Target, an Impact N-terminal domain-containing protein from the FCB group: MKETVSGTPVLEKQSRFLACGTPFSSGDDPKELTGLLSKQYRLKKASHLSWAVRLSNGTEVKNDGGESGSGRCILDVMREMDVENCLVLVARWYGGKHLGGLRFRIYRRTTAELISSFSSPL

Starting nanobody, numbered sequentially along the chain: QVQLVETGGGLVQPGGSLKLSCAASGSISSFAYMGWYRQAPGKQRELVATMFSDGDTYSEDSVKGRFTISRDNAKNTVYLQMNSLKPEDTAVYYCNALGRGITGEDYWGQGTQVTVSS

Structure prediction before any mutation:
């Protein structure tokens, strides 16, 4: 059983964003874990499901989910905050307004807020 | 604070080429990404192309295959090679950079005019 977490929804120019994550180990299948998160957090109708994985062995994988640059933004924040052995997924529900380059900031912000919420006592 | 200075704009005929340069006053490795935006008269500023810190790039569909973003880390400079220019590409082109971290700020250049006209 994999633990999952989600952040607080972000609303920007009528689009909604939700970051969520789950532990990810070498040998795990991104398709299975993104499916788990999609089911857990009811992401079926999201316009885009963007995600990234960062492992301590140096493996990095990203997927834009049809929104160019989004997976890179997630991965970059994971690098900057030194988060490993995790899959982070950001769902977007399109609200009818074009975001253009603003989307990079939103993907970074929503990822950073999720990761900041990871603080748990060891 | 970081300053971004664009050069290379000008007047060019349709089908022509221009190369824009954006020189940063500090190391470009300190940014999460750098890129180019453009703003035509009466329009919203729109993204054109982005260079992420690891060299990964993105271009908007309207310029894909015609515009190429590149960089020279030693000169702290990002470039936009613009080929097969069309009148629709007429705009002020702005260099942009985003600082790293959750508190990173946007930096903007003053812009350089590109005019594509016969």
């Amino acid at each position: 059983m994999k633990e999952t977490v989600s952040g607080t929804p972000v609303l920007e120019k009528q689009s909604r964003f939700l970051a969520c994550g789950t532990p990810f180990s070498s040998g795990d299948d991104p398709k299975e874990l993104t499916g788990l998160l999609s089911k857990q957090y009811r992401l079926k109708k999201a316009s885009h499901l963007s995600w990234a994985v960062r492992l301590s062995n140096g493996t990095e994988v990203k997927n834009d989910g049809g929104e160019s640059g989004s997976g890179r933004c997630i991965l970059d924040v994971m690098r900057e905050m030194d988060v490993e052995n995790c899959l982070v997924l950001v769902a977007r529900w399109y609200g009818g307004k074009h975001l253009g380059g603003l989307r990079f900031r939103i993907y970074r912000r929503t990822t950073a807020e999720l990761i900041s919420s990871f603080s748990s006592p060891l | 604070q970081v300053q971004l200075v664009e050069t290379g704009g000008g007047l060019v005929q349709p089908g022509g080429s221009l190369k824009l340069s954006c020189a940063a006053s500090g190391s470009i490795s300190s940014f999460a990404y750098m890129g180019w935006y453009r703003q035509a008269p009466g329009k919203q500023r729109e993204l054109v192309a982005t260079m992420f810190s690891d060299g990964d790039t993105y271009s908007e569909d309207s310029v894909k295959g015609r515009f190429t973003i590149s960089r020279d880390n030693a000169k702290n400079t990002v470039y936009l090679q613009m080929n097969s220019l069309k009148p629709e590409d007429t705009a002020v082109y702005y260099c942009n950079a985003l600082g790293r971290g959750i508190t990173g700020e946007d930096y903007w250049g003053q812009g350089t005019q590109v005019t594509v006209s016969s």

All structures and binding effects here are computed predictions, not measurements.

## Candidate 1

Problem: Does Y33F+D54H+D106W gain or lose affinity for the target?

Solution: It loses a great deal of predicted affinity. In the starting design, Y33 in CDR1 rests on target F104, D54 in CDR2 forms salt bridges with target R72 and R79, and D106 in CDR3 pairs with target R105. The candidate has no reliable modelled placement. Removing two acids that face arginines may be costly, but no single substitution can be blamed.

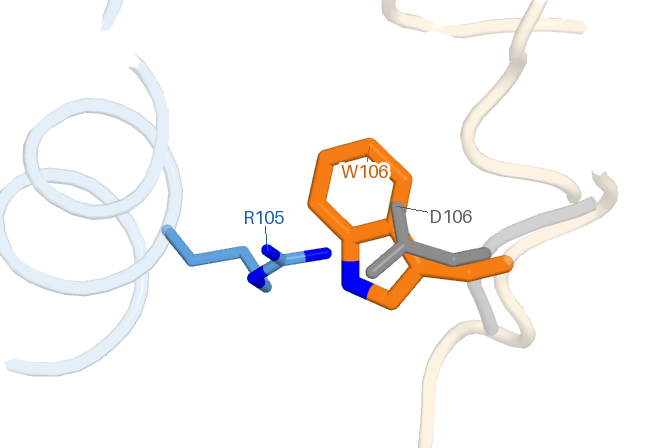
D106W near target R105, overlaid on the earlier pose, with the old side chain gray, the new one orange and target residues blue. Dashes in these pictures mark polar contacts in a single prediction; the description keeps to bonds found in a majority of the models.

## Candidate 2

Problem: Should I102A go into the working design?

Solution: It is optional, as predicted binding seems unaffected. In CDR3, isoleucine lies against target A112, while alanine touches target M81 instead. A bulky side chain appears unnecessary here. The working design keeps I102.

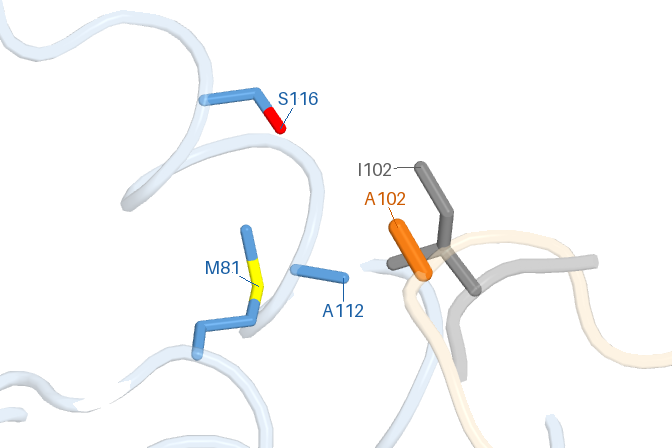
I102A with target M81, A112 and S116.

## Candidate 3

Problem: Does D56Q+G99D+G101N raise, lower or preserve binding?

Solution: It preserves predicted binding. CDR2 position 56 trades salt bridges with target K62 and R72 for a hydrogen bond to R72. In CDR3, G99 only grazes target R108 and G101 has a backbone hydrogen bond to target E80; neither replacement makes a lasting contact. Salt bridges from binder E60 to target R103 and binder R100 to target E80 also disappear. The contacts don't explain why this costs so little. Nothing is carried forward.

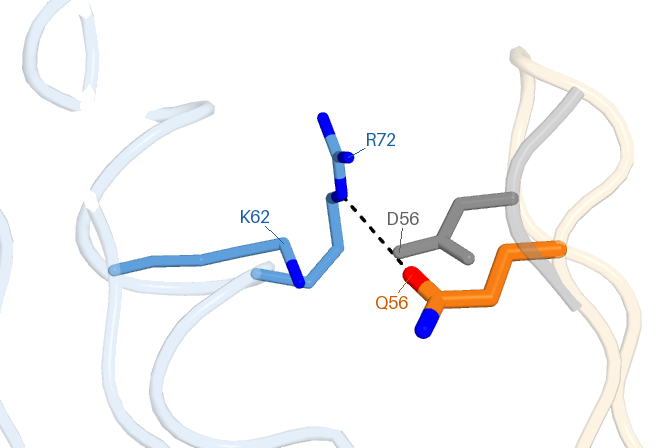
D56Q with target K62 and R72.

## Candidate 4

Problem: What is the verdict on F52I: tighter, looser or the same?

Solution: Tighter, by prediction, and it enters the working design. In CDR2, phenylalanine sits against target R72, C73 and F104; isoleucine keeps R72 and F104. Binder S53 gains a hydrogen bond to target D76, and binder Y33 reaches target R105, although the salt bridges to target R79 and K62 go. The smaller hydrophobic side chain may let its neighbors settle more favorably against the helices.

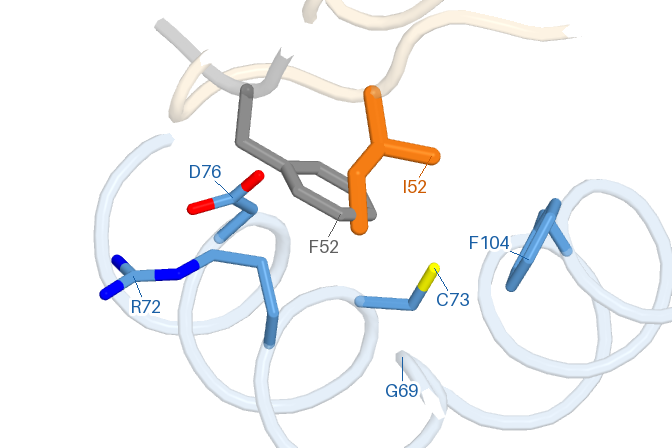
F52I with target G69, R72, C73, D76 and F104.

## Candidate 5

Problem: Does L98H bind more tightly than the working design?

Solution: No, it is predicted to bind about as tightly. Either side chain at this CDR3 position leans on target R105. Nearby, binder Y33 moves from target R105 to R108, and other contacts come and go with no apparent net benefit. L98 stays.

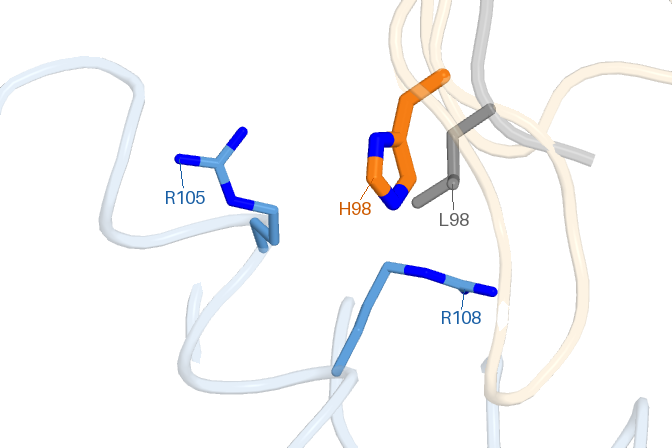
L98H with target R105 and R108.

## Candidate 6

Problem: Does Y33L gain or lose affinity?

Solution: It gains predicted affinity and is carried forward. Tyrosine in CDR1 contacts target F104 and R105, and leucine keeps both while adding R108. Arginine has a hydrocarbon stem beneath its charged tip, so these helical residues can offer a greasy surface, which leucine seems to fit better.

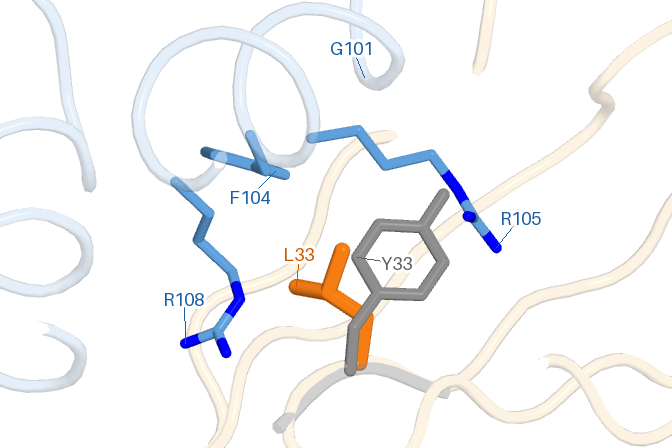
Y33L with target G101, F104, R105 and R108.

## Candidate 7

Problem: Should T50I+R100N+D106Q go into the working design?

Solution: No, it is predicted to undermine binding severely. T50 in CDR2 lies against target G101 and F104. In CDR3, R100 pairs with target E80, despite the like charge of target R108 nearby, and D106 pairs with target R105. The candidate finds no convincing pose. Lost charge pairing or crowding at position 50 could be responsible.

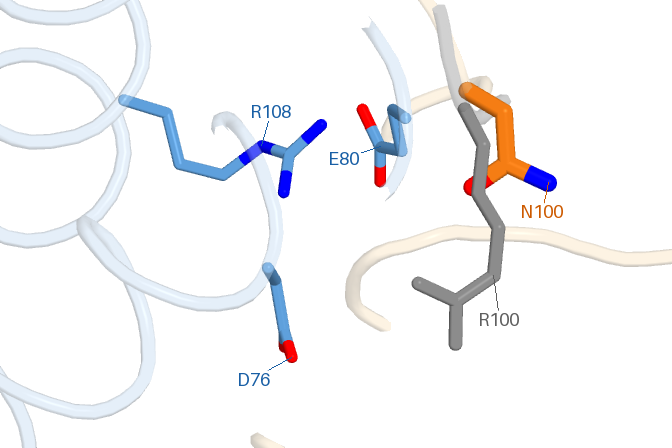
R100N with target D76, E80 and R108.

## Candidate 8

Problem: Does I52S raise, lower or preserve binding?

Solution: It lowers predicted binding sharply, so I52 stays. Isoleucine nestles against target R72 and F104, whereas the serine candidate cannot be placed with confidence. Small, polar serine probably leaves that space unfilled, suggesting a limit to how far this side chain can shrink.

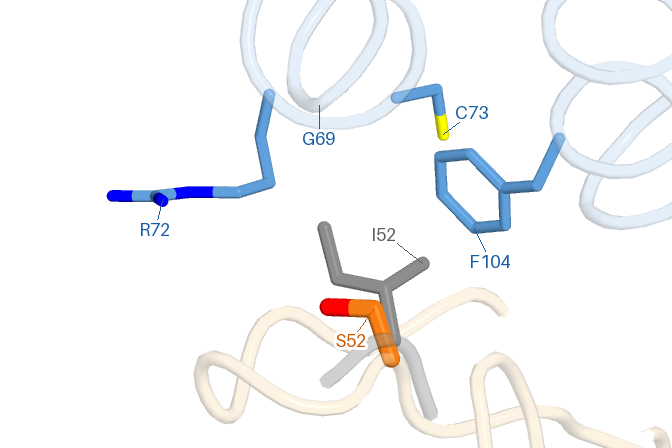
I52S overlaid on the earlier pose, with target G69, R72, C73 and F104.

## Candidate 9

Problem: Is binding with I52H tighter, looser or the same?

Solution: About the same, as modelled. Histidine keeps the contacts with target R72 and F104. Binder D56 regains a salt bridge to R72, while binder S53 loses its hydrogen bond to target D76. Some polarity seems acceptable at position 52 if the side chain fills the space. The working design is unchanged.

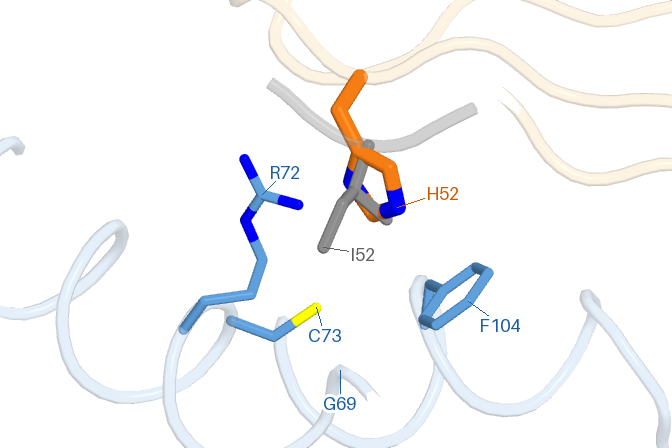
I52H with target G69, R72, C73 and F104.

## Candidate 10

Problem: Does A32E bind more tightly than the working design?

Solution: No, it is predicted to bind far less tightly and is dropped. Alanine in CDR1 touches target R108. With glutamate the pose shifts: E32 pairs with target R72 and contacts F104, but sits close to the negative D76. Binder L33 loses target R105 and R108. The new salt bridge apparently cannot pay for the repulsion and disturbed packing.

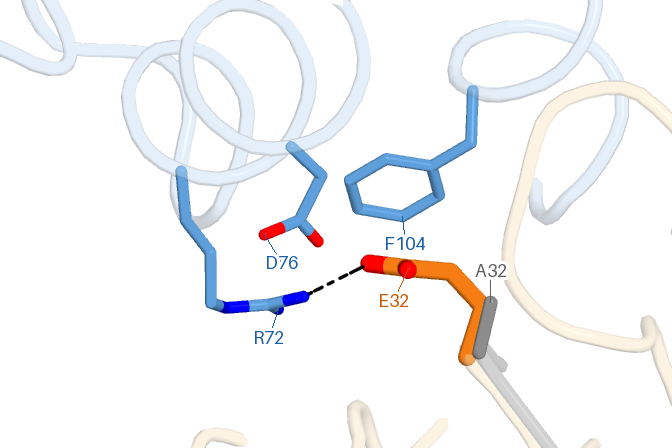
A32E with target R72, D76 and F104, the old binder overlaid on the new pose.

## Candidate 11

Problem: Does I52Y+L98T+G101K gain or lose affinity?

Solution: It loses heavily in predicted affinity and is set aside. In the working design, I52 meets target R72 and F104, L98 meets target R105, and the backbone of binder G101 bonds to target E80. No dependable pose emerges for the candidate. Tyrosine may be too large for its site, but the other substitutions could matter as much.

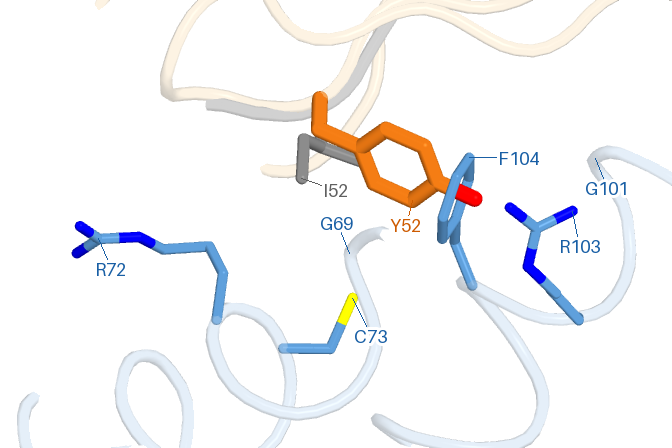
I52Y overlaid on the earlier pose, with target G69, R72, C73, G101, R103 and F104.

## Candidate 12

Problem: Should D54E go into the working design?

Solution: It is optional, with little predicted effect, and D54 stays. Aspartate in CDR2 lies against target R72 and forms a salt bridge with it, while the longer glutamate holds no consistent contact. That bridge seems to contribute little by itself.

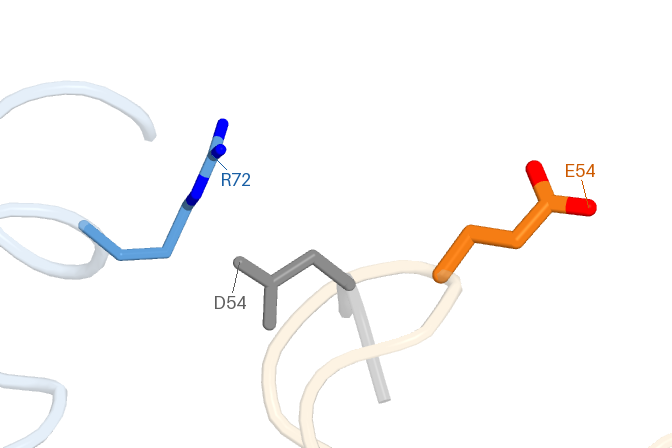
D54E with target R72.

## Candidate 13

Problem: Does I52F+L98V+T103V raise, lower or preserve binding?

Solution: It lowers predicted binding greatly and is not kept. F52 still touches target R72 and F104, but the shorter V98 no longer reaches target R105. CDR3 position 103, previously free of the target, gains a backbone hydrogen bond to target R109. Binder L33 also loses R105, and binder S53 loses target D76. Reversing candidate 4 and uncovering R105 may both contribute.

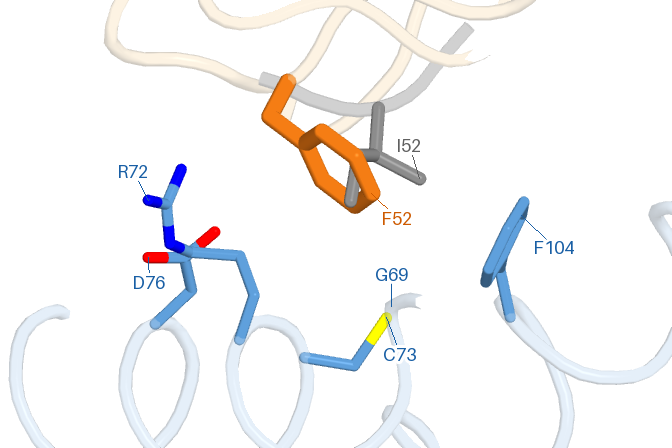
I52F with target G69, R72, C73, D76 and F104.

## Candidate 14

Problem: What is the verdict on Y58D: tighter, looser or the same?

Solution: The same, by prediction, so Y58 remains. This CDR2 tyrosine spreads across target G100, G101, R103 and F104. Aspartate still touches G101 and F104 and forms a salt bridge with R103, which plausibly offsets the smaller contact surface.

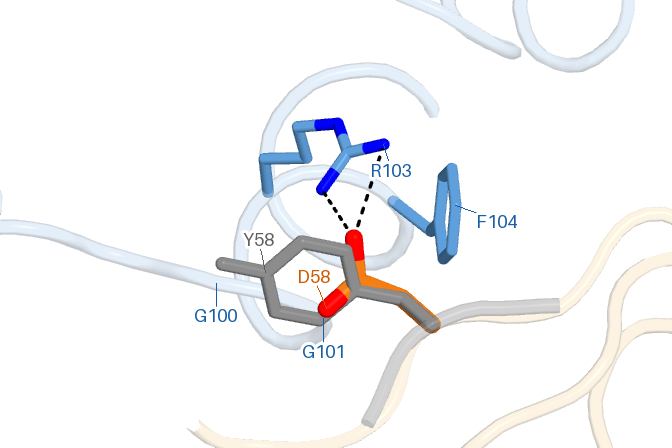
Y58D with target G100, G101, R103 and F104.

## Candidate 15

Problem: Does L98H bind more tightly than the working design, which now carries L33?

Solution: Yes, it is predicted to bind more tightly and is carried forward. Histidine rests on target R105 as leucine does, and adds a hydrogen bond to it. That bond is absent in candidate 5, which differs only in having Y33. Since both positions meet R105, leucine at 33 may give histidine room to orient.

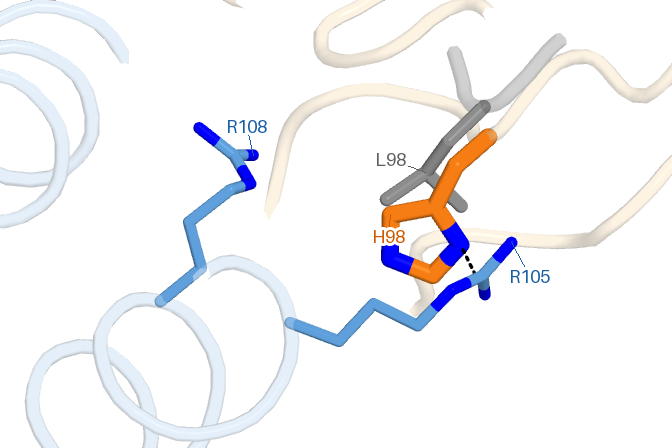
L98H with target R105 and R108.

## Candidate 16

Problem: Does L33Y+Y58W+G101S gain or lose affinity?

Solution: It loses much of its predicted affinity and is discarded. The substitutions replace L33 against target F104, R105 and R108, enlarge the ring over target G100, G101, R103 and F104, and alter the CDR3 glycine bonded to target E80. The resulting pose is too uncertain to read. Y33 with H98 is tolerated in candidate 5, so that reversion is unlikely to be the whole story.

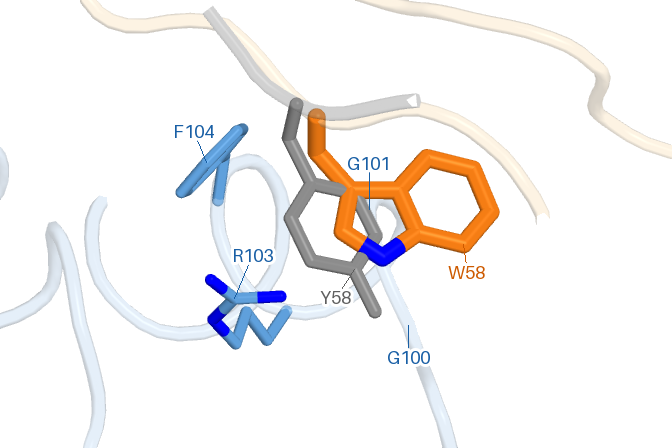
Y58W with target G100, G101, R103 and F104.

## Candidate 17

Problem: Should S53T go into the working design?

Solution: It is optional, since predicted binding hardly changes. Serine in CDR2 hydrogen-bonds to target D76, while threonine leans on target R72 instead. The exchange looks even, and S53 stays.

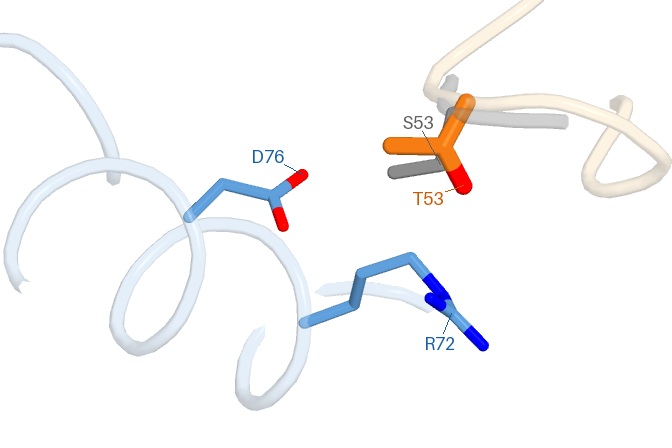
S53T with target R72 and D76.

## Candidate 18

Problem: Does L33Q raise, lower or preserve binding?

Solution: It lowers predicted binding steeply, so L33 stays. Leucine contacts target F104, R105 and R108, but glutamine yields no trustworthy pose. The two are similar in size, which suggests that this patch needs a hydrophobic partner and accommodates a polar amide poorly.

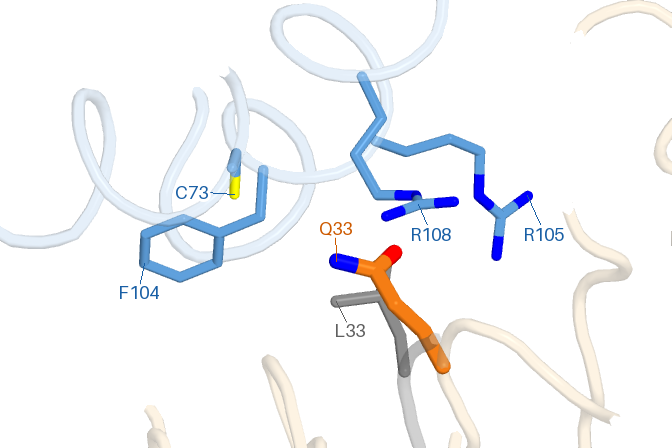
L33Q with target C73, F104, R105 and R108.

## Candidate 19

Problem: Is binding with S53T+D56S+G101I tighter, looser or the same?

Solution: Tighter, as modelled, and all three are kept. T53 now packs against target D76 and retains serine's hydrogen bond to it. D56 only brushes target R72, and S56 makes no regular contact. Binder I101 keeps the backbone bond to target E80 and adds packing against target V77, M81 and A112, a hydrophobic patch that glycine has no side chain to reach. This is a plausible source of the gain, especially as S53T alone is neutral, but G101I is never tested alone.

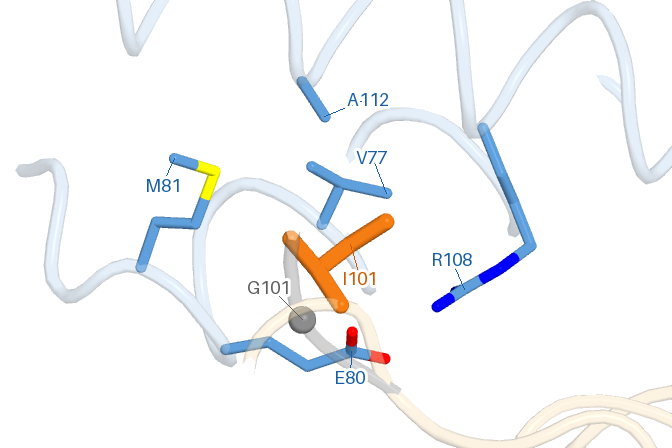
G101I with target V77, E80, M81, R108 and A112.

## What this target wants

The best design carries Y33L+F52I+S53T+D56S+L98H+G101I. It has a confidently modelled interface and is predicted to bind far better than the start.

Final sequence: QVQLVETGGGLVQPGGSLKLSCAASGSISSFALMGWYRQAPGKQRELVATMITDGSTYSEDSVKGRFTISRDNAKNTVYLQMNSLKPEDTAVYYCNAHGRIITGEDYWGQGTQVTVSS

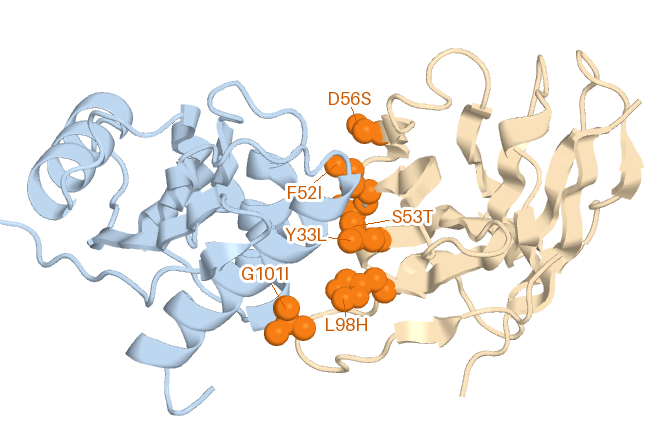
The final complex, with the target pale blue, the binder pale orange and side chains that differ from the start as orange spheres.

The predictions favor medium-sized hydrophobic side chains around target F104: leucine at binder position 33, which also covers target R105 and R108, and isoleucine at 52, beside target R72. Histidine is tolerated at 52. At binder position 98, they favor a histidine that packs against and hydrogen-bonds to target R105, provided L33 is present. Isoleucine at binder 101, covering target V77, M81 and A112, is favored in combination with T53 and S56.

Around these, the models support a small hydroxyl side chain at binder 53 facing target D76, and tyrosine or aspartate at 58 against target F104. Binder D106, paired with target R105, is prudent to keep, though it is only ever replaced alongside other substitutions. Binder positions 54, 56 and 102 appear more forgiving.

The predictions argue against glutamine at binder position 33, serine at 52 and glutamate at 32. Overall, they reward well-fitted packing more consistently than added salt bridges.